# Fitting a nanobody to a TfoX N-terminal domain-containing protein

The target, a TfoX N-terminal domain-containing protein from Subtercola boreus, or possibly one domain of it: MPTTEELFEALAAELLAQGAERSQMMGRPMFAVNGRMFACLSNDRLGVRLGAGTPELADALAVPGATLFSPGASKNGGGHRVWRDWASLPASAADAWPDVAGAALRHRLA

The starting binder, a nanobody (VHH): DVQLQASGGGSVQAGGSLRLSCVASQNISTFLLMGWYRQVPGSQRERVALILRDLPFYAGSVEGRFTISRDNAKNSIYLQMNNLKPEDSAVYYCRASSFRSYWGQGTQVTVSS

The two are predicted to dock like this:
């Protein structure tokens, strides 16, 4: 199967070719369009902004191992902060990454 | 819209070979990811073989026995399946994706012992 790095590099190249901008968030690769972030790679997971309550977010969260995105998860006794409009997909689902990244790009361009 | 037409399935005895074909209605060089998946009734569709741009990758259960390839001139991808086993029996689906997935209708492969 393709490695996480191979999939990410191919995905990044295609995002840039379609006009996304490379950036960083806390040392993590981020992608934006018109200054608005929509995708990131962190800890072998792909984070994508799909919009709260959208069918695209529901579909992404149905992928095995997917969760809401948590950019600064902590294991203290408090709650976890999640971004309700972002999904986080594991590397084990990396063949789904092109479709969800595409949905995130389309959502941002809309 | 992109249409994918899968063919080449059939029945074969264990140890046999089959070659699956998937023809696209548009230039396949535009897809980031293409590949083959398979599904048995009651189970989730599983990855079999992918081409990421020009790099082929295989599920561990088929590595060394299956070969994925593409022919841009014919707008086609192929799956050469050798040394077939009964557990390879499934409906095989081709997929093409560049930020949106398109799926073929599937072709049945049945391997008898």
């Amino acid at each position: 199967m393709p490695t996480t790095e191979e999939l990410f590099e191919a995905l990044a190249a295609e995002l840039l070719a379609q006009g996304a901008e490379r950036s960083q968030m806390m040392g993590r690769p981020m992608f934006a369009v018109n200054g608005r972030m929509f995708a990131c790679l962190s800890n072998d997971r792909l984070g994508v902004r799909l919009g709260a309550g959208t069918p695209e977010l529901a579909d992404a969260l149905a992928v095995p191992g997917a969760t809401l995105f948590s950019p600064g998860a902590s294991k203290n006794g408090g709650g976890h902060r999640v971004w309700r409009d972002w999904a986080s997909l594991p590397a084990s689902a990396a063949d789904a990454w092109p479709d969800v990244a595409g949905a995130a790009l389309r959502h941002r361009l809309a | 819209d992109v249409q994918l037409q899968a063919s080449g399935g059939g029945s074969v005895q264990a140890g046999g070979s089959l070659r699956l074909s998937c023809v696209a209605s548009q230039n396949i060089s535009t897809f980031l990811l293409m590949g083959w998946y398979r599904q048995v009734p009651g189970s989730q569709r599983e990855r079999v073989a992918l081409i990421l741009r020009d790099l082929p990758f295989y599920a561990g259960s088929v590595e060394g026995r299956f070969t994925i390839s593409r022919d841009n001139a014919k707008n086609s991808i192929y799956l050469q399946m050798n040394n077939l086993k009964p557990e390879d029996s499934a409906v095989y689906y081709c997929r093409a994706s560049s930020f949106r997935s398109y799926w073929g209708q599937g072709t049945q492969v049945t391997v008898s012992s």

The site comprised helical target residues between E6 and Q18 and between A94 and R106, plus the loop residues M1, P2 and S92. It mixed nonpolar side chains such as L7, L11, L15 and P98 with the charged E14, D95, D99 and R106. Numbering is sequential along each chain and follows no antibody scheme.

All structures and effects on binding here were computed, so they are plausible estimates rather than measurements. Each variant was made from, and compared with, the best design so far, called the reference.

## Around target D95 and D99

The first variant changed L to T at position 33, in CDR1, where the leucine had rested against target D95. The modelled interface deteriorated sharply, and the substitution was dropped. The binder could not be placed reliably, so no new contacts could be assigned. Threonine, shorter and branched near the backbone, may have filled the space poorly or altered the loop.

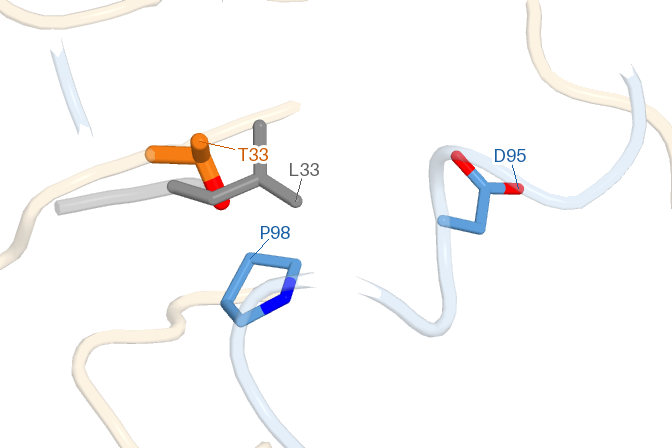
L to T at position 33, with the old side chain in gray, the new one in orange and target D95 and P98 in blue. Dashes in these pictures mark polar contacts in a single prediction; the text counts only contacts that most of the models share.

Binder R95, in CDR3, donated a hydrogen bond to the backbone of target D95 and formed a salt bridge with target D99. With R to K at position 95, predicted affinity fell. Lysine only grazed D95. Binder S97 and F99 lost their respective contacts with target D99 and P98, and binder R100 approached the like-charged target R106. Charge alone apparently could not replace arginine's reach and broad hydrogen-bonding group.

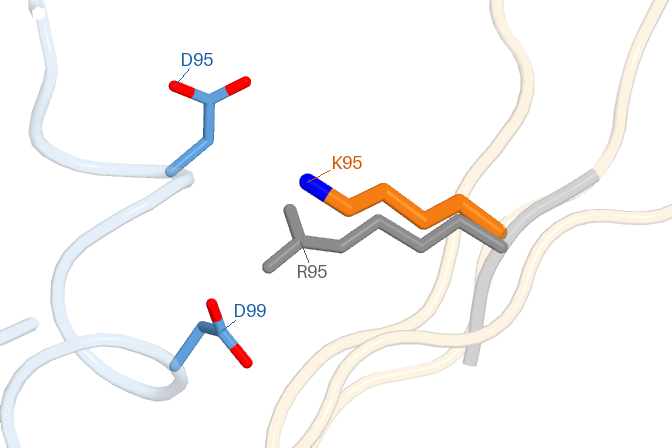
R to K at position 95, beside target D95 and D99.

## CDR3 and the surface between the helices

Binder F99 lay against target L11, E14, L15, Q18, P98 and G102, while its backbone hydrogen-bonded to R106. The variant with K in its place, F to K at position 99, came out far behind in the prediction. No dependable binding geometry emerged, probably because a flexible, charged chain was a poor match for this largely nonpolar patch.

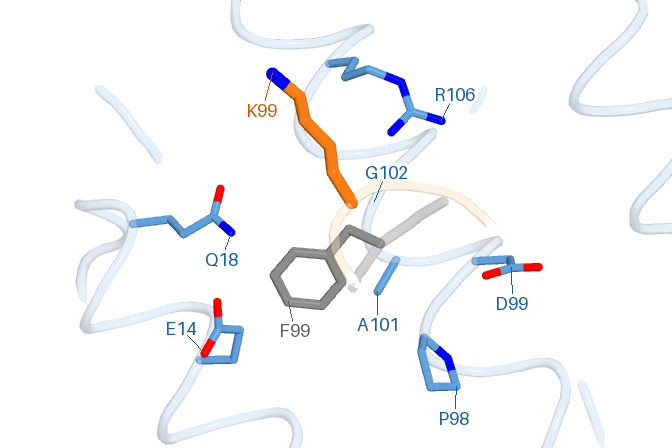
F to K at position 99, laid onto the earlier design's pose, near target E14, Q18, P98 and R106.

Changing F to Y at position 99 added a hydroxyl to the ring that had touched target L11 and L15. This was computed to be strongly unfavorable, and the binder's placement became uncertain. The hydroxyl may have lacked room or a hydrogen-bonding partner, so an aromatic ring alone seemed insufficient.

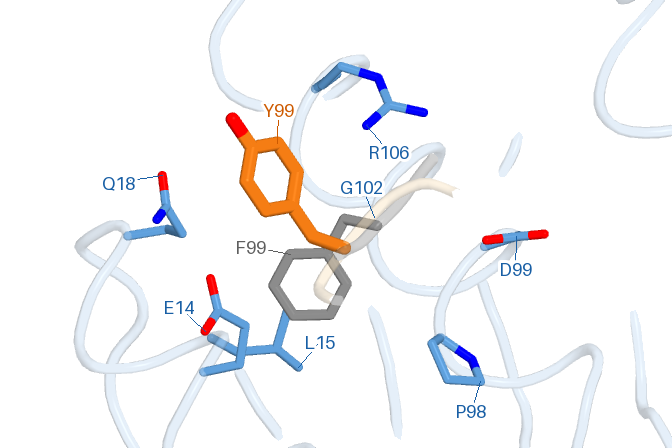
F to Y at position 99, near target L15, Q18, P98 and G102.

Another variant combined F to T at position 57, in CDR2, with F to P at position 99. The first ring had covered target M1 and P2, and the second had bridged the helices. Predicted affinity fell steeply, with no trustworthy arrangement of the complex. Proline could have distorted CDR3, but the effects of the two substitutions could not be separated.

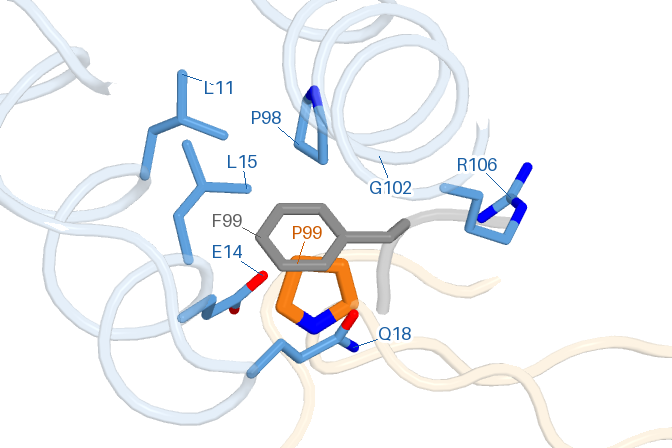
F to P at position 99, with target L11, L15, P98 and G102.

Next, Y to L at position 58 accompanied F to Q at position 99. Binder Y58 had only brushed target M1, whereas F99 had touched both helices. The pair was expected to hurt greatly. The binder had no well-defined position, and this variant alone could not show which change was responsible.

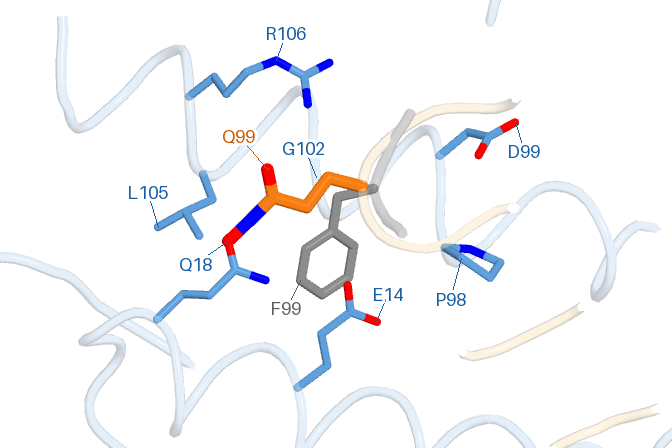
F to Q at position 99, with target E14, Q18, L105 and R106.

F to Q at position 99 was then made alone, again removing the ring from target L11, L15 and P98. It too came out far behind in the prediction, without a reliable placement. Glutamine was thus enough to cause a large loss, presumably because its polar amide could not reproduce the ring's packing. The starting design remained the reference.

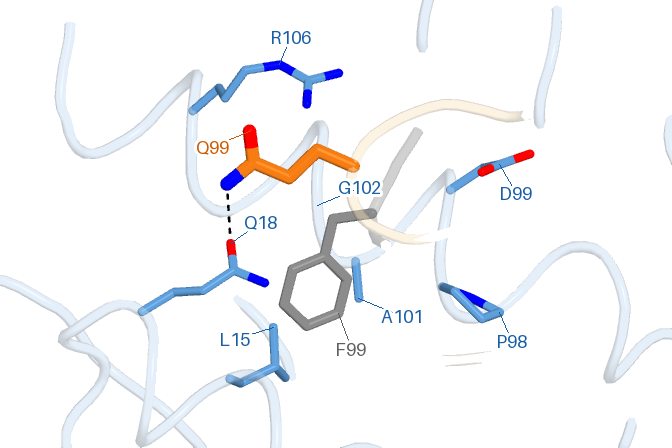
F to Q at position 99, with target L15, Q18, P98 and G102.

## Across the three binding loops

Binder T30, in CDR1, had no persistent contact with the target. Changing T to S at position 30 left predicted affinity about level, and was not kept. Serine likewise stayed clear of the target, which probably explained the indifference, although binder L55 picked up a contact with target P2.

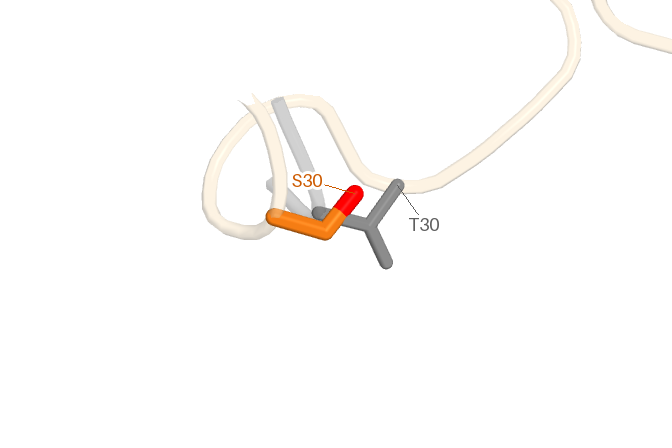
T to S at position 30, with no target residue near enough to draw.

F to M at position 57 was paired with F to W at position 99, replacing the rings on target M1 and P2 and between the helices. The variant roughly tied with the reference in the prediction and was not adopted. Methionine retained target P2. Tryptophan met target E14, L15, Q18, A101 and G102 and kept the backbone bond to R106, but left L11 and P98. Among other shifts, binder R53 gained a salt bridge to target E14. A large, mostly nonpolar ring therefore seemed acceptable, at least in this pairing.

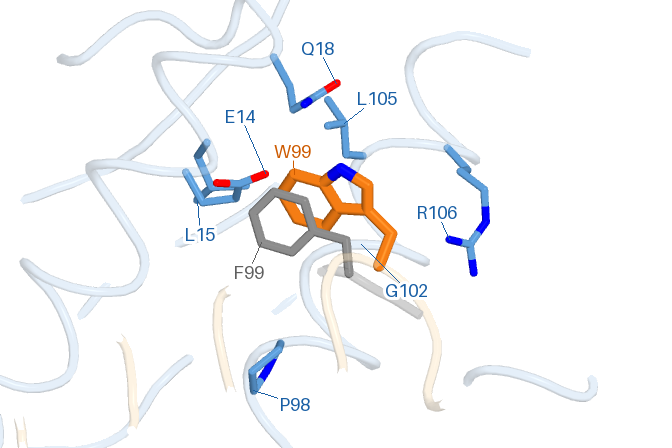
F to W at position 99, near target E14, L15, Q18 and G102.

Binder S101 hydrogen-bonded to target D99 through both its backbone and its hydroxyl. S to A at position 101 was computed to be about neutral, and serine stayed. Alanine simply leaned on D99, and binder S97 also lost its bond there. A new salt bridge between binder R53 and target E14 may have offset these losses.

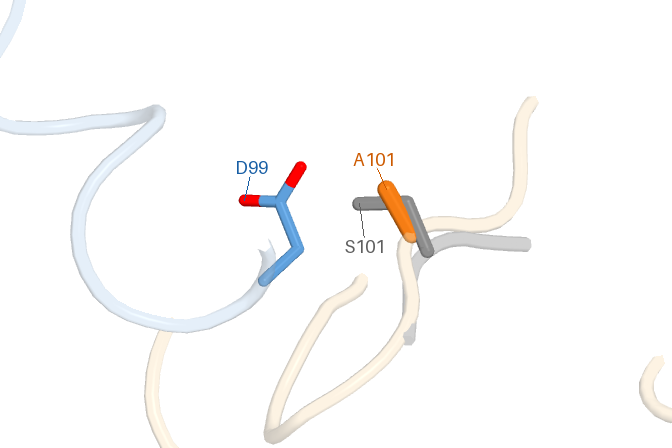
S to A at position 101, beside target D99.

L to T at position 52 replaced a CDR2 leucine that had rested on target L7 and A10. The modelled interface was neither better nor worse overall, so the reference stood. Threonine touched target P2 instead, while binder F99 lost target P98. The contacts did not clearly explain this tolerance.

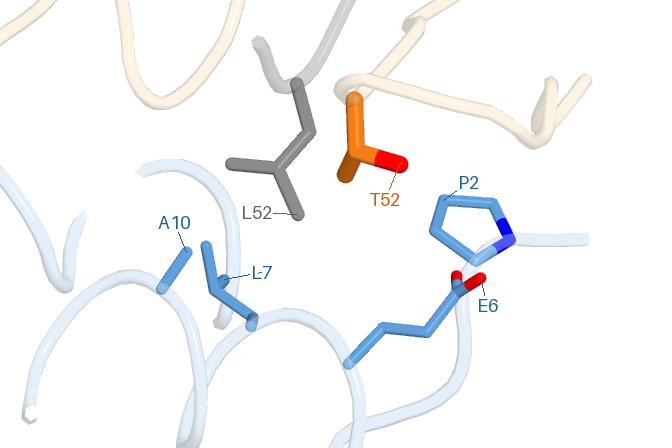
L to T at position 52, near target P2, E6, L7 and A10.

## Along the target's first helix

S to L at position 98 altered a CDR3 residue that had only skimmed target E14. Predicted affinity rose, and this variant became the reference. Leucine lay against E14, as binder L32 now did, and binder R53 formed a salt bridge with it, although binder S101 lost its backbone bond to target D99. Glutamate has a nonpolar stem beneath its charged tip, and leucine may have covered that stem while leaving the tip available to arginine.

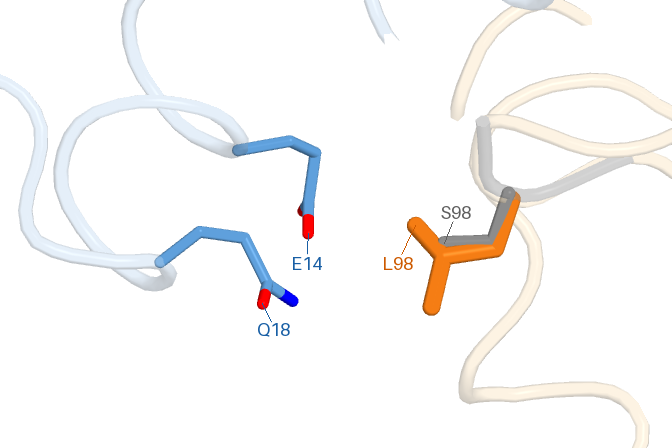
S to L at position 98, beside target E14 and Q18.

In this reference, binder L52 touched target P2, L7 and A10. With L to F at position 52, the modelled interface improved, and the substitution was carried forward. The ring kept L7 and A10, gave up P2 and reached target P98. Binder L50, L55 and F99 gained contacts with target D95, P2 and A101, respectively, while binder R47 lost target M1. The larger side chain probably filled nonpolar space between the helices.

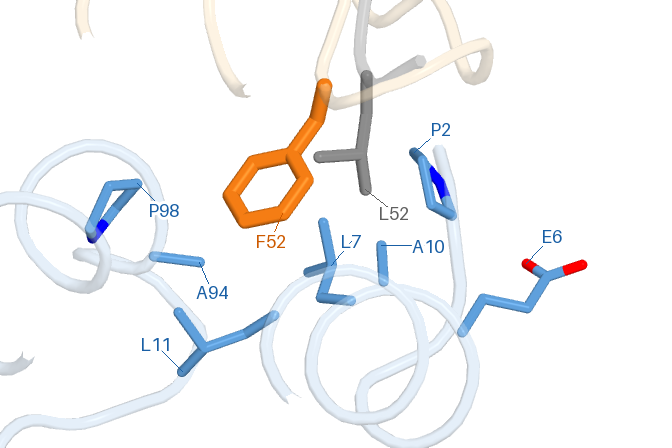
L to F at position 52, among target L7, A10, L11 and P98.

## The charged edges at target D99, R106 and E14

S to H at position 101 replaced the serine whose side chain still hydrogen-bonded to target D99. The variant came out behind in the prediction. Yet histidine both bonded to and packed against D99, and binder R95 gained a salt bridge to target D95. The contacts did not account for the decline, though the bulkier ring may have been awkward to accommodate.

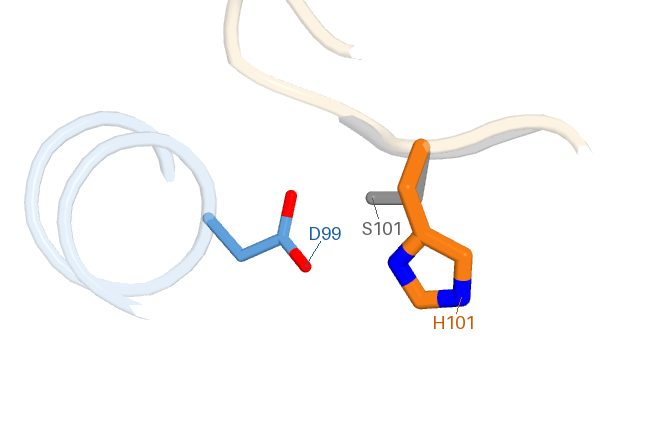
S to H at position 101, beside target D99.

P to T at position 56 came together with R to V at position 100. The proline had lightly touched target P2, and the arginine had sat near the positive target R106. The pair was computed to be favorable and entered the reference. Both new residues made only glancing contacts, threonine with target P2 and valine with D99 and R106. Binder F52, R53 and L55 gained target L11, A13 and L7, respectively, while binder F99 lost L11. Relief of charge repulsion was a plausible cause, but neither substitution was tested alone.

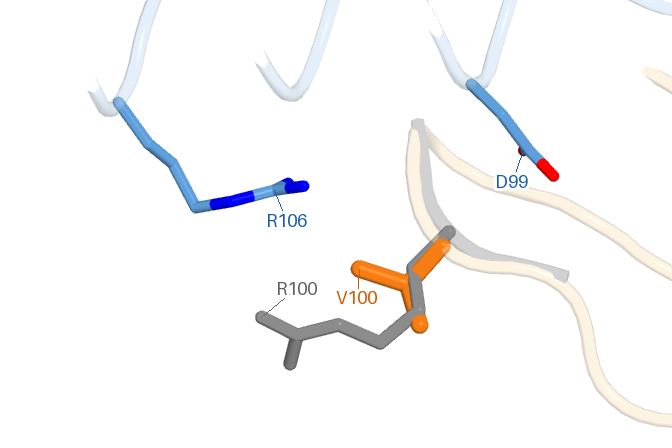
R to V at position 100, near target D99 and R106.

Binder R53, in CDR2, now lay across target A10 and A13 and formed a salt bridge with E14. R to L at position 53 was expected to hurt, so arginine stayed. Leucine retained only A10, probably because it lacked both the length and the charge to do more.

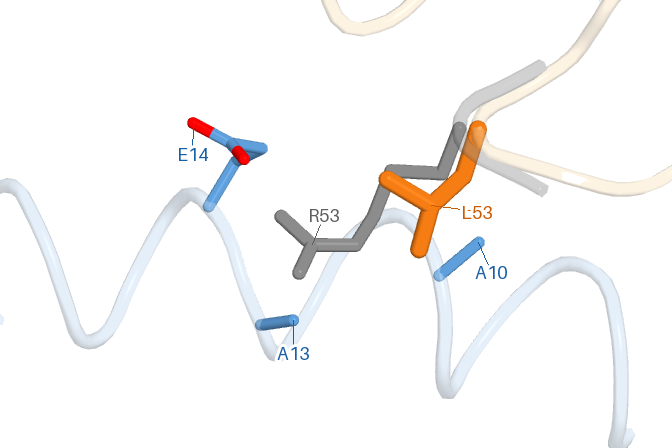
R to L at position 53, facing target A10, A13 and E14.

V to E at position 100 put a negative charge where valine had grazed target D99 and R106. Predicted affinity hardly moved, and valine was retained. Glutamate stayed just as peripheral and formed no salt bridge. Any attraction to R106 may have been cancelled by the nearby D99.

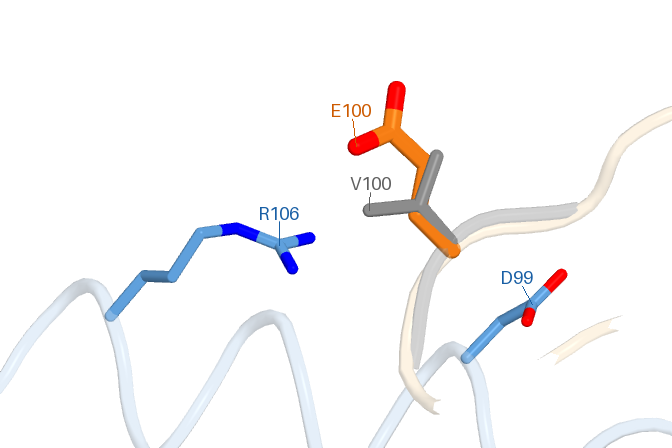
V to E at position 100, near target D99 and R106.

R to F at position 53 was combined with L to V at position 98. Both old residues had engaged target E14, and the arginine had also covered A10 and A13. The modelled interface deteriorated severely, and the pair was rejected. Phenylalanine touched only A10, valine still met E14, and binder F52 and L55 lost target L11 and L7. Losing the salt bridge likely contributed, though valine's share could not be isolated.

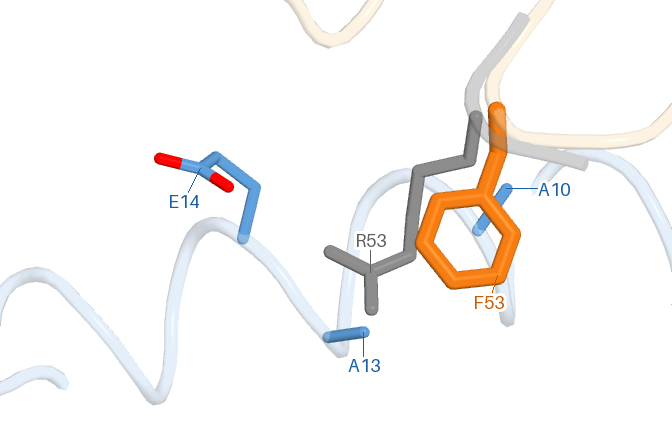
R to F at position 53, facing target A10, A13 and E14.

## The interface as a whole

The best design overall was: DVQLQASGGGSVQAGGSLRLSCVASQNISTFLLMGWYRQVPGSQRERVALIFRDLTFYAGSVEGRFTISRDNAKNSIYLQMNNLKPEDSAVYYCRASLFVSYWGQGTQVTVSS

It carried L to F at position 52, P to T at position 56, S to L at position 98 and R to V at position 100. It came out far ahead of the starting design in the prediction, with a confidently modelled interface.

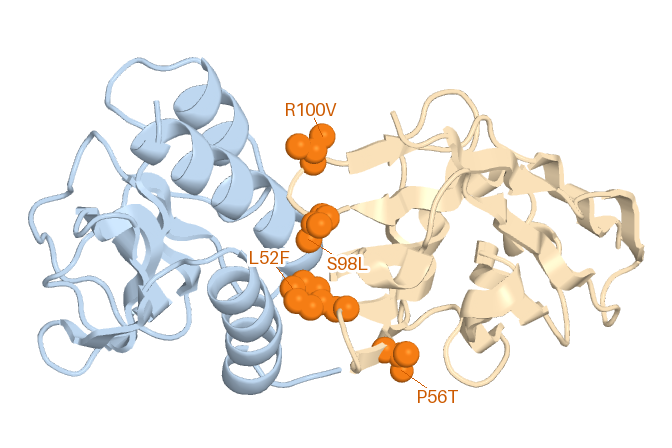
The whole final complex, with the target in pale blue, the binder in pale orange and the side chains that differ from the start as orange spheres.

The predictions favored a binder that laid large nonpolar side chains across the target's helices: phenylalanine at positions 52 and 99, supported by leucines at 32, 33 and 98. Around this core, they favored arginine at binder position 95, facing target D95 and D99, and at position 53, facing E14. Framework Y37 and R47 also bonded to target D95, though neither was varied. Binder position 101 suited a small residue, and position 100 accepted valine or glutamate.

The predictions argued against lysine, glutamine or even tyrosine at binder position 99, threonine at 33, lysine at 95, histidine at 101 and a nonpolar replacement at 53. Less certainly, they also favored keeping positive charge away from target R106.